Designing a minibinder against acylphosphatase

Target, bacterial acylphosphatase: MAVKRAHLWIEGRVQGVFYRAWTRQMATGLGLKGWVKNLPDGRVEAVFEGPEEKVQEAIKHCWQGPPAARVTDIDIQWEEPEGDYKGFEIRYY

Starting binder: EKEEEERRRIIALMEYLANLALANVETLDEDEERVRIVIEIAEDFIQYVRKDYPGVSKEEIKSYVRKIVAKVAGHIKNLAALERFVRGIQ

Structure prediction before any mutation:
């Protein structure tokens, strides 16, 4: 029931493996808002905002990723929800 | 054979990606966003195949990308942008 915001930095073989498109489909299916993008250093950065249970579920899914991905670490920062996202989007910067 | 098995894996990946592209375009409103995500998926596919299956030709790669595009073509207004992308594949 509580709205939460999780900010993730995802490491591994996570770029060039369809991670962003997969993340958008997954988060949209959970009713989450936020965004995902590739970072220049090879990581994927994502923000999930919504019901805490769904945010926690999204984090679990991110450890798996799409079939071609291999996640080796996820850094998580819990932040104050802002409530200003309209959907879940891929950011290109 | 090993080549036949590799082609089966590439085809399975292509089919997965066609469905991933469809799922994303169905939930995007703007044609520009739809085109962009299809190109992103196709670019990742090209890069992945070249790394993991280096014997696959440019023409085979283009053929698979055309199938991904075909899956979502009914949801895209600017098909010319996708056709230009496919022609430009090196």

All structures and changes in binding described here were computed, and none was measured.

1. Modelling E26L+E40L suggested better binding than the starting sequence gave. Binder position 26, in helix 1, made no lasting contact with either side chain. In helix 2, Glu40 had formed a salt bridge with target Arg20 and a hydrogen bond with Tyr92. Leu40 instead lay against the target's Arg20, Ile90 and Tyr92, while binder Ile37 lost contact with target Ala21. Leucine plausibly suited the nonpolar parts of this patch, although neither mutation was tested alone. Both were carried forward into the parent sequence, the best design so far and the basis of the next candidate.

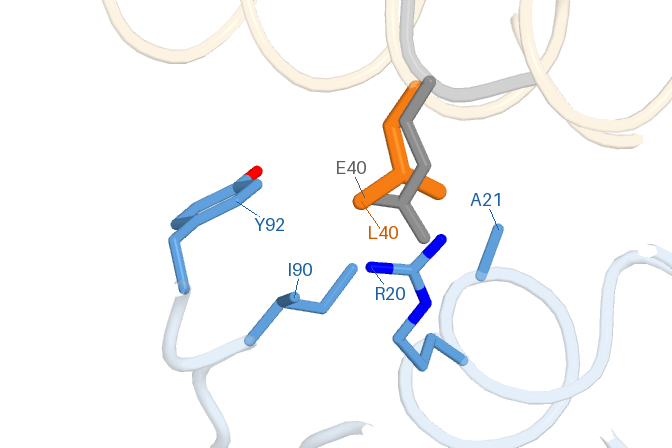
Binder mutation E40L with target Arg20, Ala21, Ile90 and Tyr92, showing the old side chain in gray, the new one in orange and the target residues in blue. Only one of the repeated predictions is pictured each time, with dashes for its possible hydrogen bonds; the text goes by what most predictions agree on, which may be fewer bonds.

2. The predicted affinity with Q47N roughly equalled that of the parent sequence. Gln47, in binder helix 2, had only grazed target Gly16, and the shorter asparagine made no persistent contact. Binder Asp44 also lost its hydrogen bond to the backbone of target Phe18, apparently at little cost. The mutation was not kept.

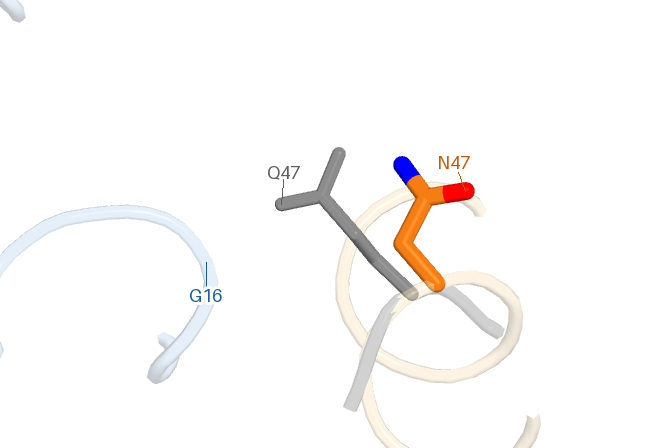
Binder mutation Q47N with target Gly16.

3. With L20Y+K51W, recognition of the target was expected to deteriorate sharply. Leu20, in binder helix 1, had nestled against the target's helical residues Ala21, Trp22 and Gln25, while Lys51 in helix 2 had sat near the similarly charged target Arg13. The candidate could not be placed reliably on the target, so its new contacts were unknown. Tyrosine may have been too bulky for the leucine site, but its effect could not be separated from that of the tryptophan. The parent sequence stood.

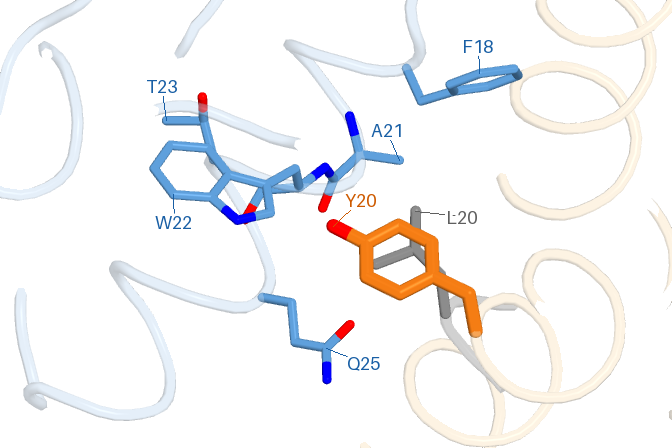
Binder mutation L20Y with target Phe18, Ala21, Trp22, Thr23 and Gln25.

4. Against the parent sequence, N24D was predicted to give a far poorer binder. Asn24, in binder helix 1, had hydrogen bonded to target Arg24 and to the backbone of target Ala21. Aspartate kept a hydrogen bond from its own backbone to Arg24 and formed a salt bridge with it, but lost the bond to Ala21. An asparagine amide can donate a hydrogen bond to a backbone carbonyl, whereas a carboxylate cannot, and the new charge pair probably failed to make up for that. Asn24 was retained.

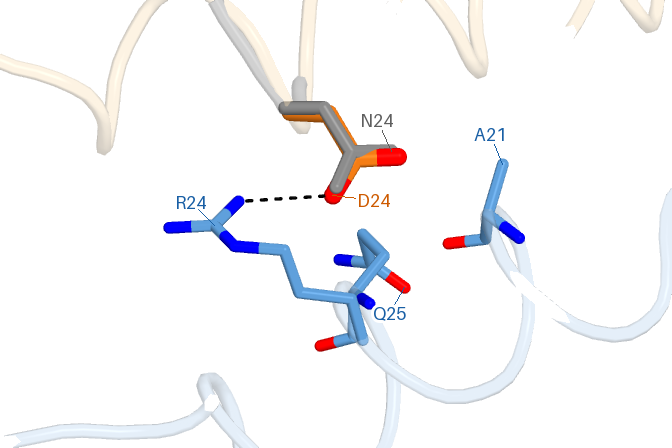
Binder mutation N24D with target Ala21, Arg24 and Gln25.

5. Judged against the parent sequence, L40V conferred essentially no change in computed binding. The smaller valine in binder helix 2 still met target Tyr92 but no longer reached Arg20 or Ile90, and binder Ile37 regained its contact with target Ala21. The full reach of leucine therefore seemed unnecessary, perhaps because the neighbouring residue compensated. Leu40 stayed.

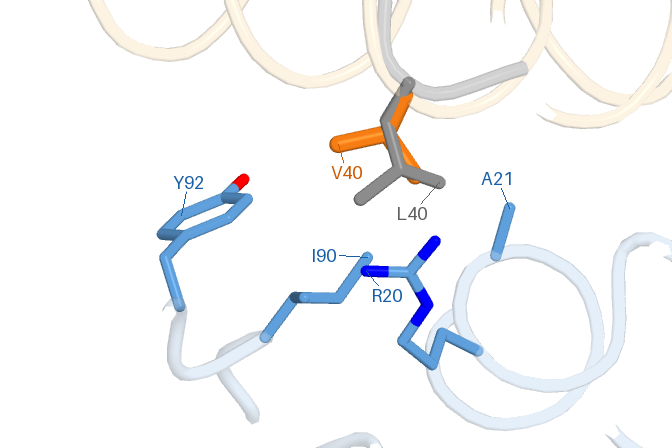
Binder mutation L40V with target Arg20, Ala21, Ile90 and Tyr92.

6. Modelling I41L+D44M suggested much poorer binding. In binder helix 2, Leu41 kept the contact with target Ala21 and added Phe18. Met44 lay along the target loop at Gly16, Val17 and Phe18, but gave up aspartate's hydrogen bond to the Phe18 backbone and its salt bridge with Arg20. Binder Leu40 also lost target Ile90, and binder Tyr48 lost target Arg13 and Val17. Removing a polar anchor was a likely cause, though the altered branching at position 41 could also have disturbed the fit. Neither mutation was kept.

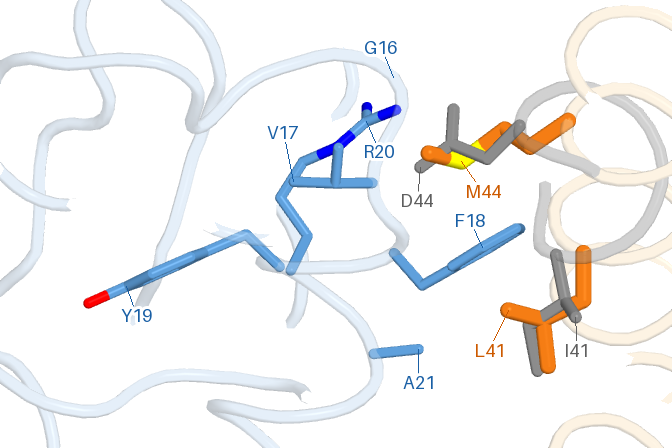
Binder mutations I41L+D44M with target Gly16, Val17, Phe18, Tyr19, Arg20 and Ala21.

7. The computed affinity with Y48F was about level with that of the parent sequence. Either ring at this position in binder helix 2 rested against target Arg13, Val17, Phe18 and Ala68. Since phenylalanine lacks only the hydroxyl of tyrosine, that group appeared to contribute little. The parent sequence kept Tyr48.

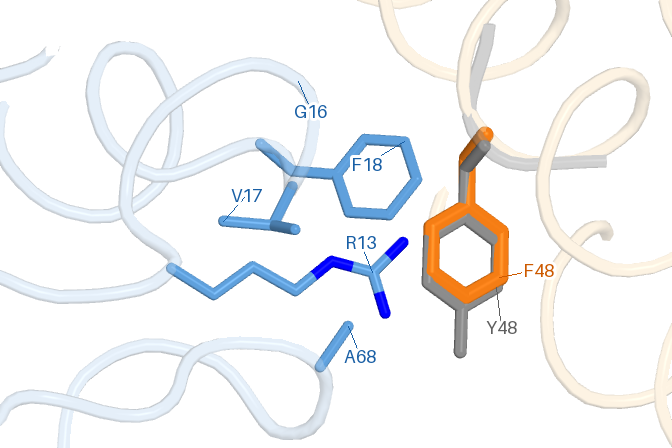
Binder mutation Y48F with target Arg13, Gly16, Val17, Phe18 and Ala68.

8. With L13I+L40Y, recognition of the target was predicted to deteriorate. Ile13, in binder helix 1, touched target Phe18 as leucine had. Tyr40, in helix 2, kept the contacts with target Arg20, Ile90 and Tyr92, added Ala21, and hydrogen bonded to the backbone at Arg20 and Ala21. However, binder Asp44 lost its salt bridge with target Arg20. The large ring may have gained its contacts at the expense of a more useful one, although a cost from Ile13 could not be excluded. The pair was dropped.

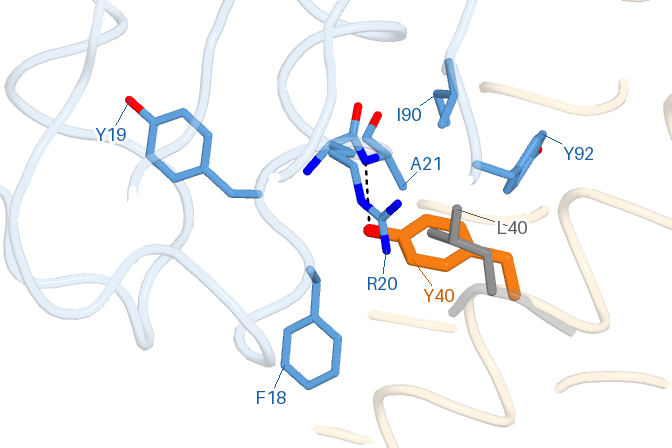
Binder mutation L40Y with target Phe18, Tyr19, Arg20, Ala21, Ile90 and Tyr92.

9. Against the parent sequence, R7E was predicted to leave binding much as it was. Position 7, early in binder helix 1, had no regular contact with the target as either arginine or glutamate, which probably explained why even a charge reversal mattered so little. It was not carried forward.

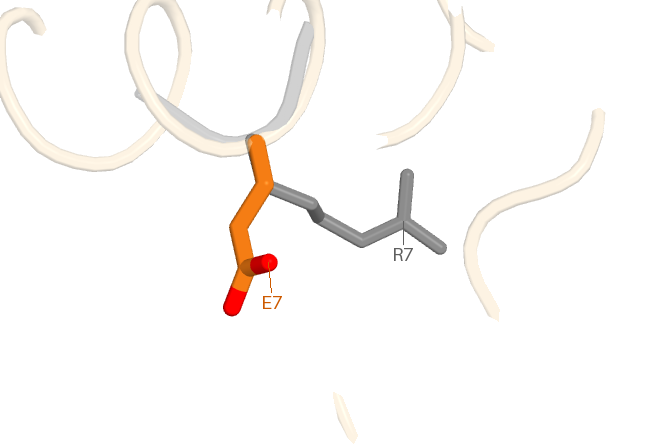
Binder mutation R7E, with no target residue near enough to be drawn.

10. Compared with the parent sequence, K51Q conferred no appreciable change in modelled binding. Glutamine in binder helix 2 removed the positive charge near target Arg13 and only brushed that residue. Relieving repulsion can help an interface, but here the repulsion was presumably weak, as it often is between flexible side chains in water. Lys51 remained.

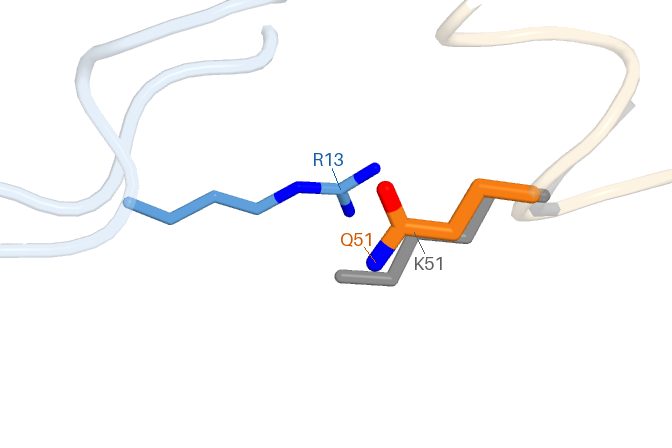
Binder mutation K51Q with target Arg13.

11. Calculations on Y16F+N24T suggested far poorer binding. In binder helix 1, Phe16 preserved the ring contact with target Pro67. Thr24 hydrogen bonded to target Gln25 in place of asparagine's bonds to Ala21 and Arg24. Nearby, binder Leu20 lost target Ala21, and binder Thr27 lost both its backbone hydrogen bond to target Arg24 and its contact with Thr28, although binder Gln47 gained target Gly16. Together with N24D, this pointed to the network around Asn24 as the likelier source of the loss, without clearing Y16F. Both mutations were set aside.

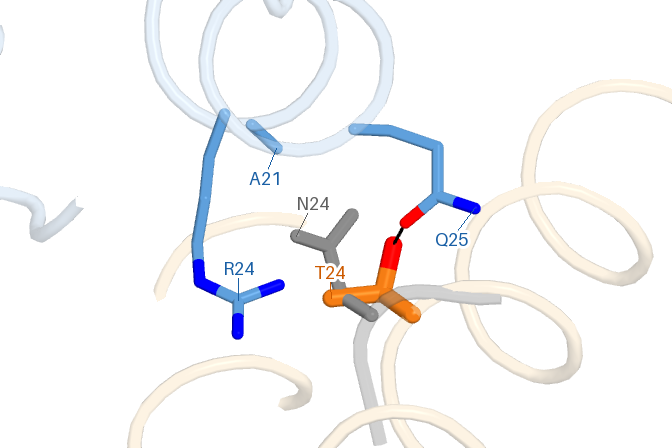
Binder mutation N24T with target Ala21, Arg24 and Gln25.

12. The affinity predicted for A23E+R36S approximately matched that of the parent sequence. In binder helix 1, Glu23 turned alanine's glancing contact with target Gln25 into closer packing and a hydrogen bond. In helix 2, Ser36 scarcely reached target Tyr92, against which arginine had rested. A gain and a loss may have cancelled, or both may have been minor. The parent sequence was unchanged.

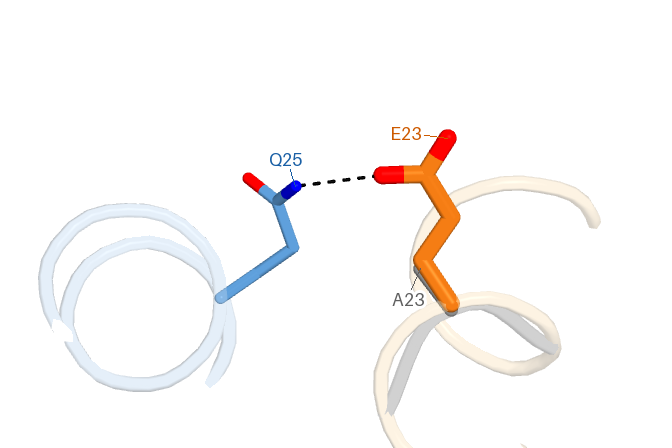
Binder mutation A23E with target Gln25.

13. With L20F, recognition of the target was expected to worsen. Phenylalanine in binder helix 1 still met target Ala21, Trp22 and Gln25, and binder Leu40, Phe45 and Gln47 gained contacts with target Ala21, Phe18 and Gly16, respectively. Yet binder Tyr16 lost target Pro67, and binder Asn24 lost its bond to the target Ala21 backbone and its own backbone bond to target Arg24. The larger ring seemed to shift helix 1 away from its preferred seat. Leu20 was retained.

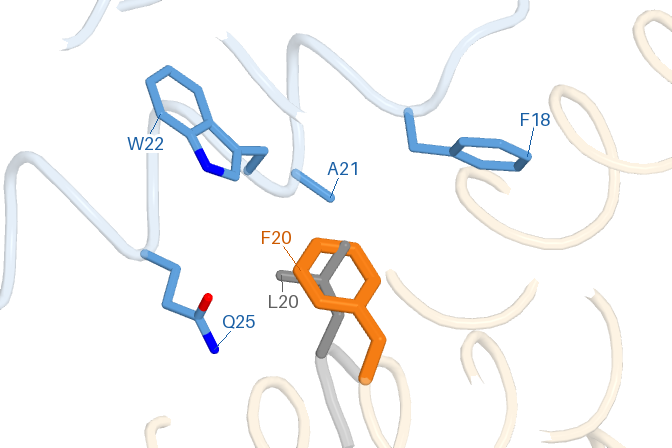
Binder mutation L20F with target Phe18, Ala21, Trp22 and Gln25.

14. Against the parent sequence, L17Y+Y48M was predicted to make a much weaker binder. Tyr17, in binder helix 1, still touched target Phe18, but neighbouring Leu13 no longer did. Met48, in helix 2, kept only Phe18, losing target Arg13, Val17 and Ala68. Crowding at position 17, loss of the broad ring at position 48, or both could have been responsible. Neither mutation was adopted.

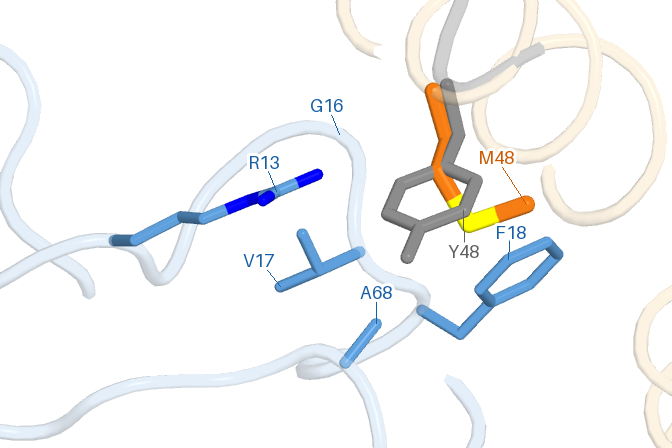
Binder mutation Y48M with target Arg13, Gly16, Val17, Phe18 and Ala68.

15. Judged against the parent sequence, L13F+L17K conferred greatly diminished predicted binding. Both leucines in binder helix 1 had leaned on target Phe18. No dependable arrangement of the new complex emerged, so any explanation was tentative. A bulkier ring and a charged lysine might each have fitted poorly around this nonpolar residue, since burying a charge without a partner is costly. The candidate was discarded.

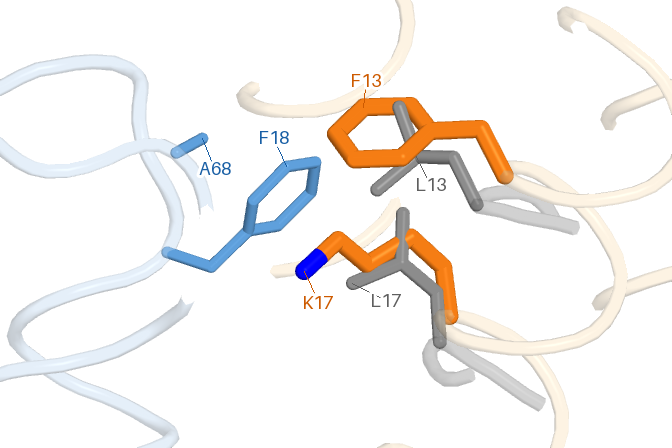
Binder mutations L13F+L17K with target Phe18 and Ala68.

16. Modelling L17A suggested better binding than that of the parent sequence. Alanine in binder helix 1 still touched target Phe18, and binder Tyr16 and Leu20 now reached that ring too, with Tyr16 also meeting target Pro66. In exchange, binder Thr27 lost target Thr28 and binder Tyr48 lost target Phe18. The small side chain probably made room for Phe18 to settle against helix 1, so that removing atoms improved the packing of their neighbours. L17A was carried forward into the parent sequence.

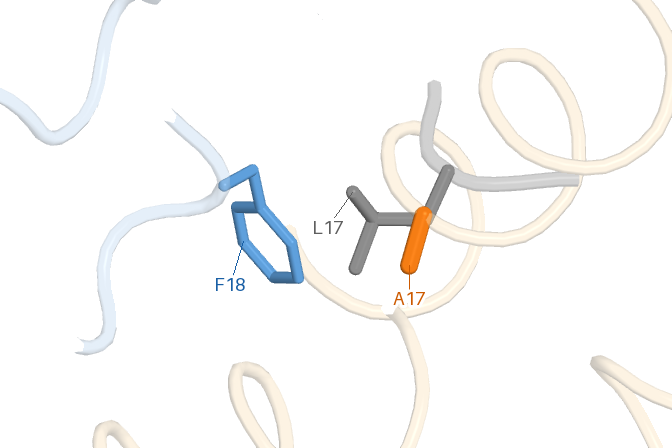
Binder mutation L17A with target Phe18.

17. The modelled affinity with D52T was about equal to that of the new parent sequence. Threonine in binder helix 2 gave up the salt bridge with target Arg13 and made no stable contact of its own. Binder Lys51 no longer sat near Arg13, so lost repulsion may have offset lost attraction. Binder Thr27 regained target Thr28, while binder Tyr16 and Gln47 lost target Pro66 and Gly16, respectively. Asp52 stayed.

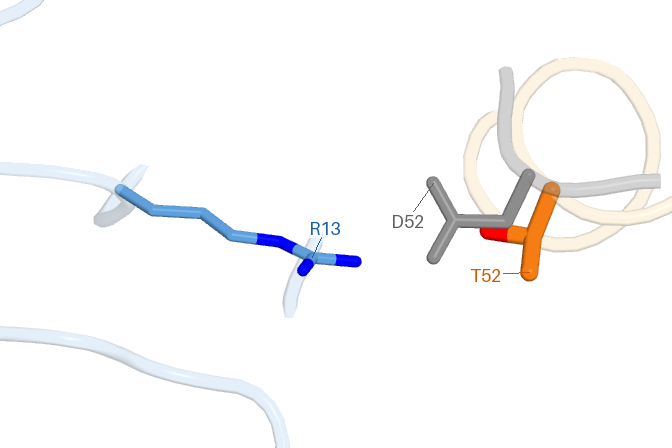
Binder mutation D52T with target Arg13.

18. With R36Y, recognition of the target was predicted to continue largely unaltered. Tyrosine in binder helix 2 lay against target Tyr92 as arginine had, suggesting that this contact did not depend on a positive charge. The mutation was not kept.

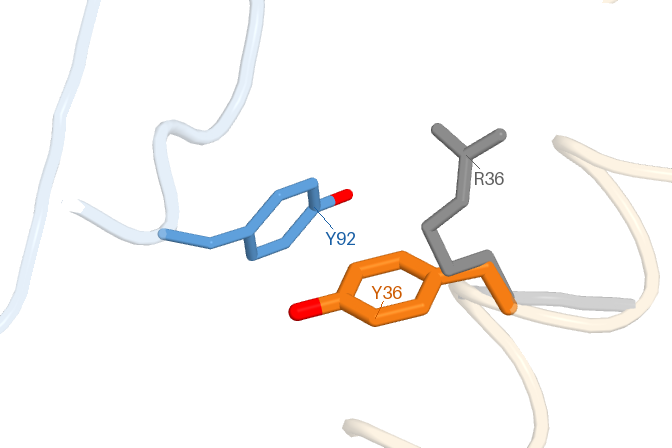
Binder mutation R36Y with target Tyr92.

The best design overall was candidate 16, which carried L17A+E26L+E40L. It was predicted to bind far better than the starting sequence, and its interface was modelled with confidence.

Final binder: EKEEEERRRIIALMEYAANLALANVLTLDEDEERVRIVILIAEDFIQYVRKDYPGVSKEEIKSYVRKIVAKVAGHIKNLAALERFVRGIQ

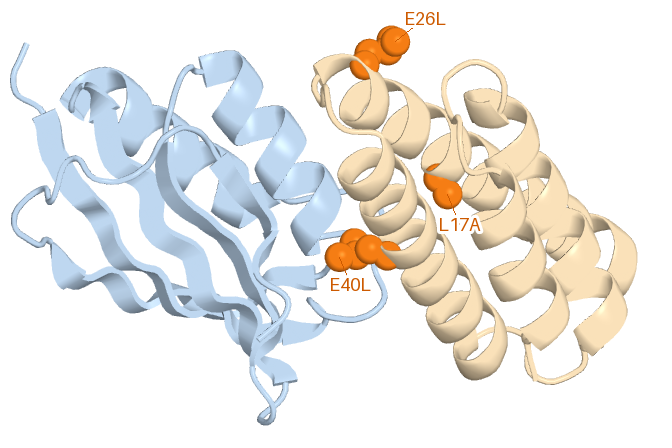
The whole final complex, with the target in pale blue, the binder in pale orange and the side chains of L17A+E26L+E40L as orange spheres.

Taken together, the predictions favored a binder that surrounded target Phe18 and Ala21 with nonpolar side chains of well-matched size. Binder Leu13, Tyr16, Ala17, Leu20, Ile41 and Phe45 formed this surface, with alanine preferred to leucine at position 17 and leucine to phenylalanine at position 20. They also favored polar anchors beside it: Asn24, bonding to target Ala21 and Arg24, and, on less direct evidence, Asp44, pairing with target Arg20. Leucine or valine suited binder position 40 near target Tyr92, and either tyrosine or phenylalanine served at position 48. Binder positions 7, 36, 47, 51 and 52 tolerated the single mutations tried.

The predictions argued against aspartate at binder position 24 and an aromatic ring at position 20. Large or charged residues at 17, threonine at 24, tyrosine at 40 and methionine at 44 or 48 were also suspect, although each was seen only alongside another mutation. In general, the models favored preserving the fit around target Phe18 and the polar anchors over adding contacts at their expense.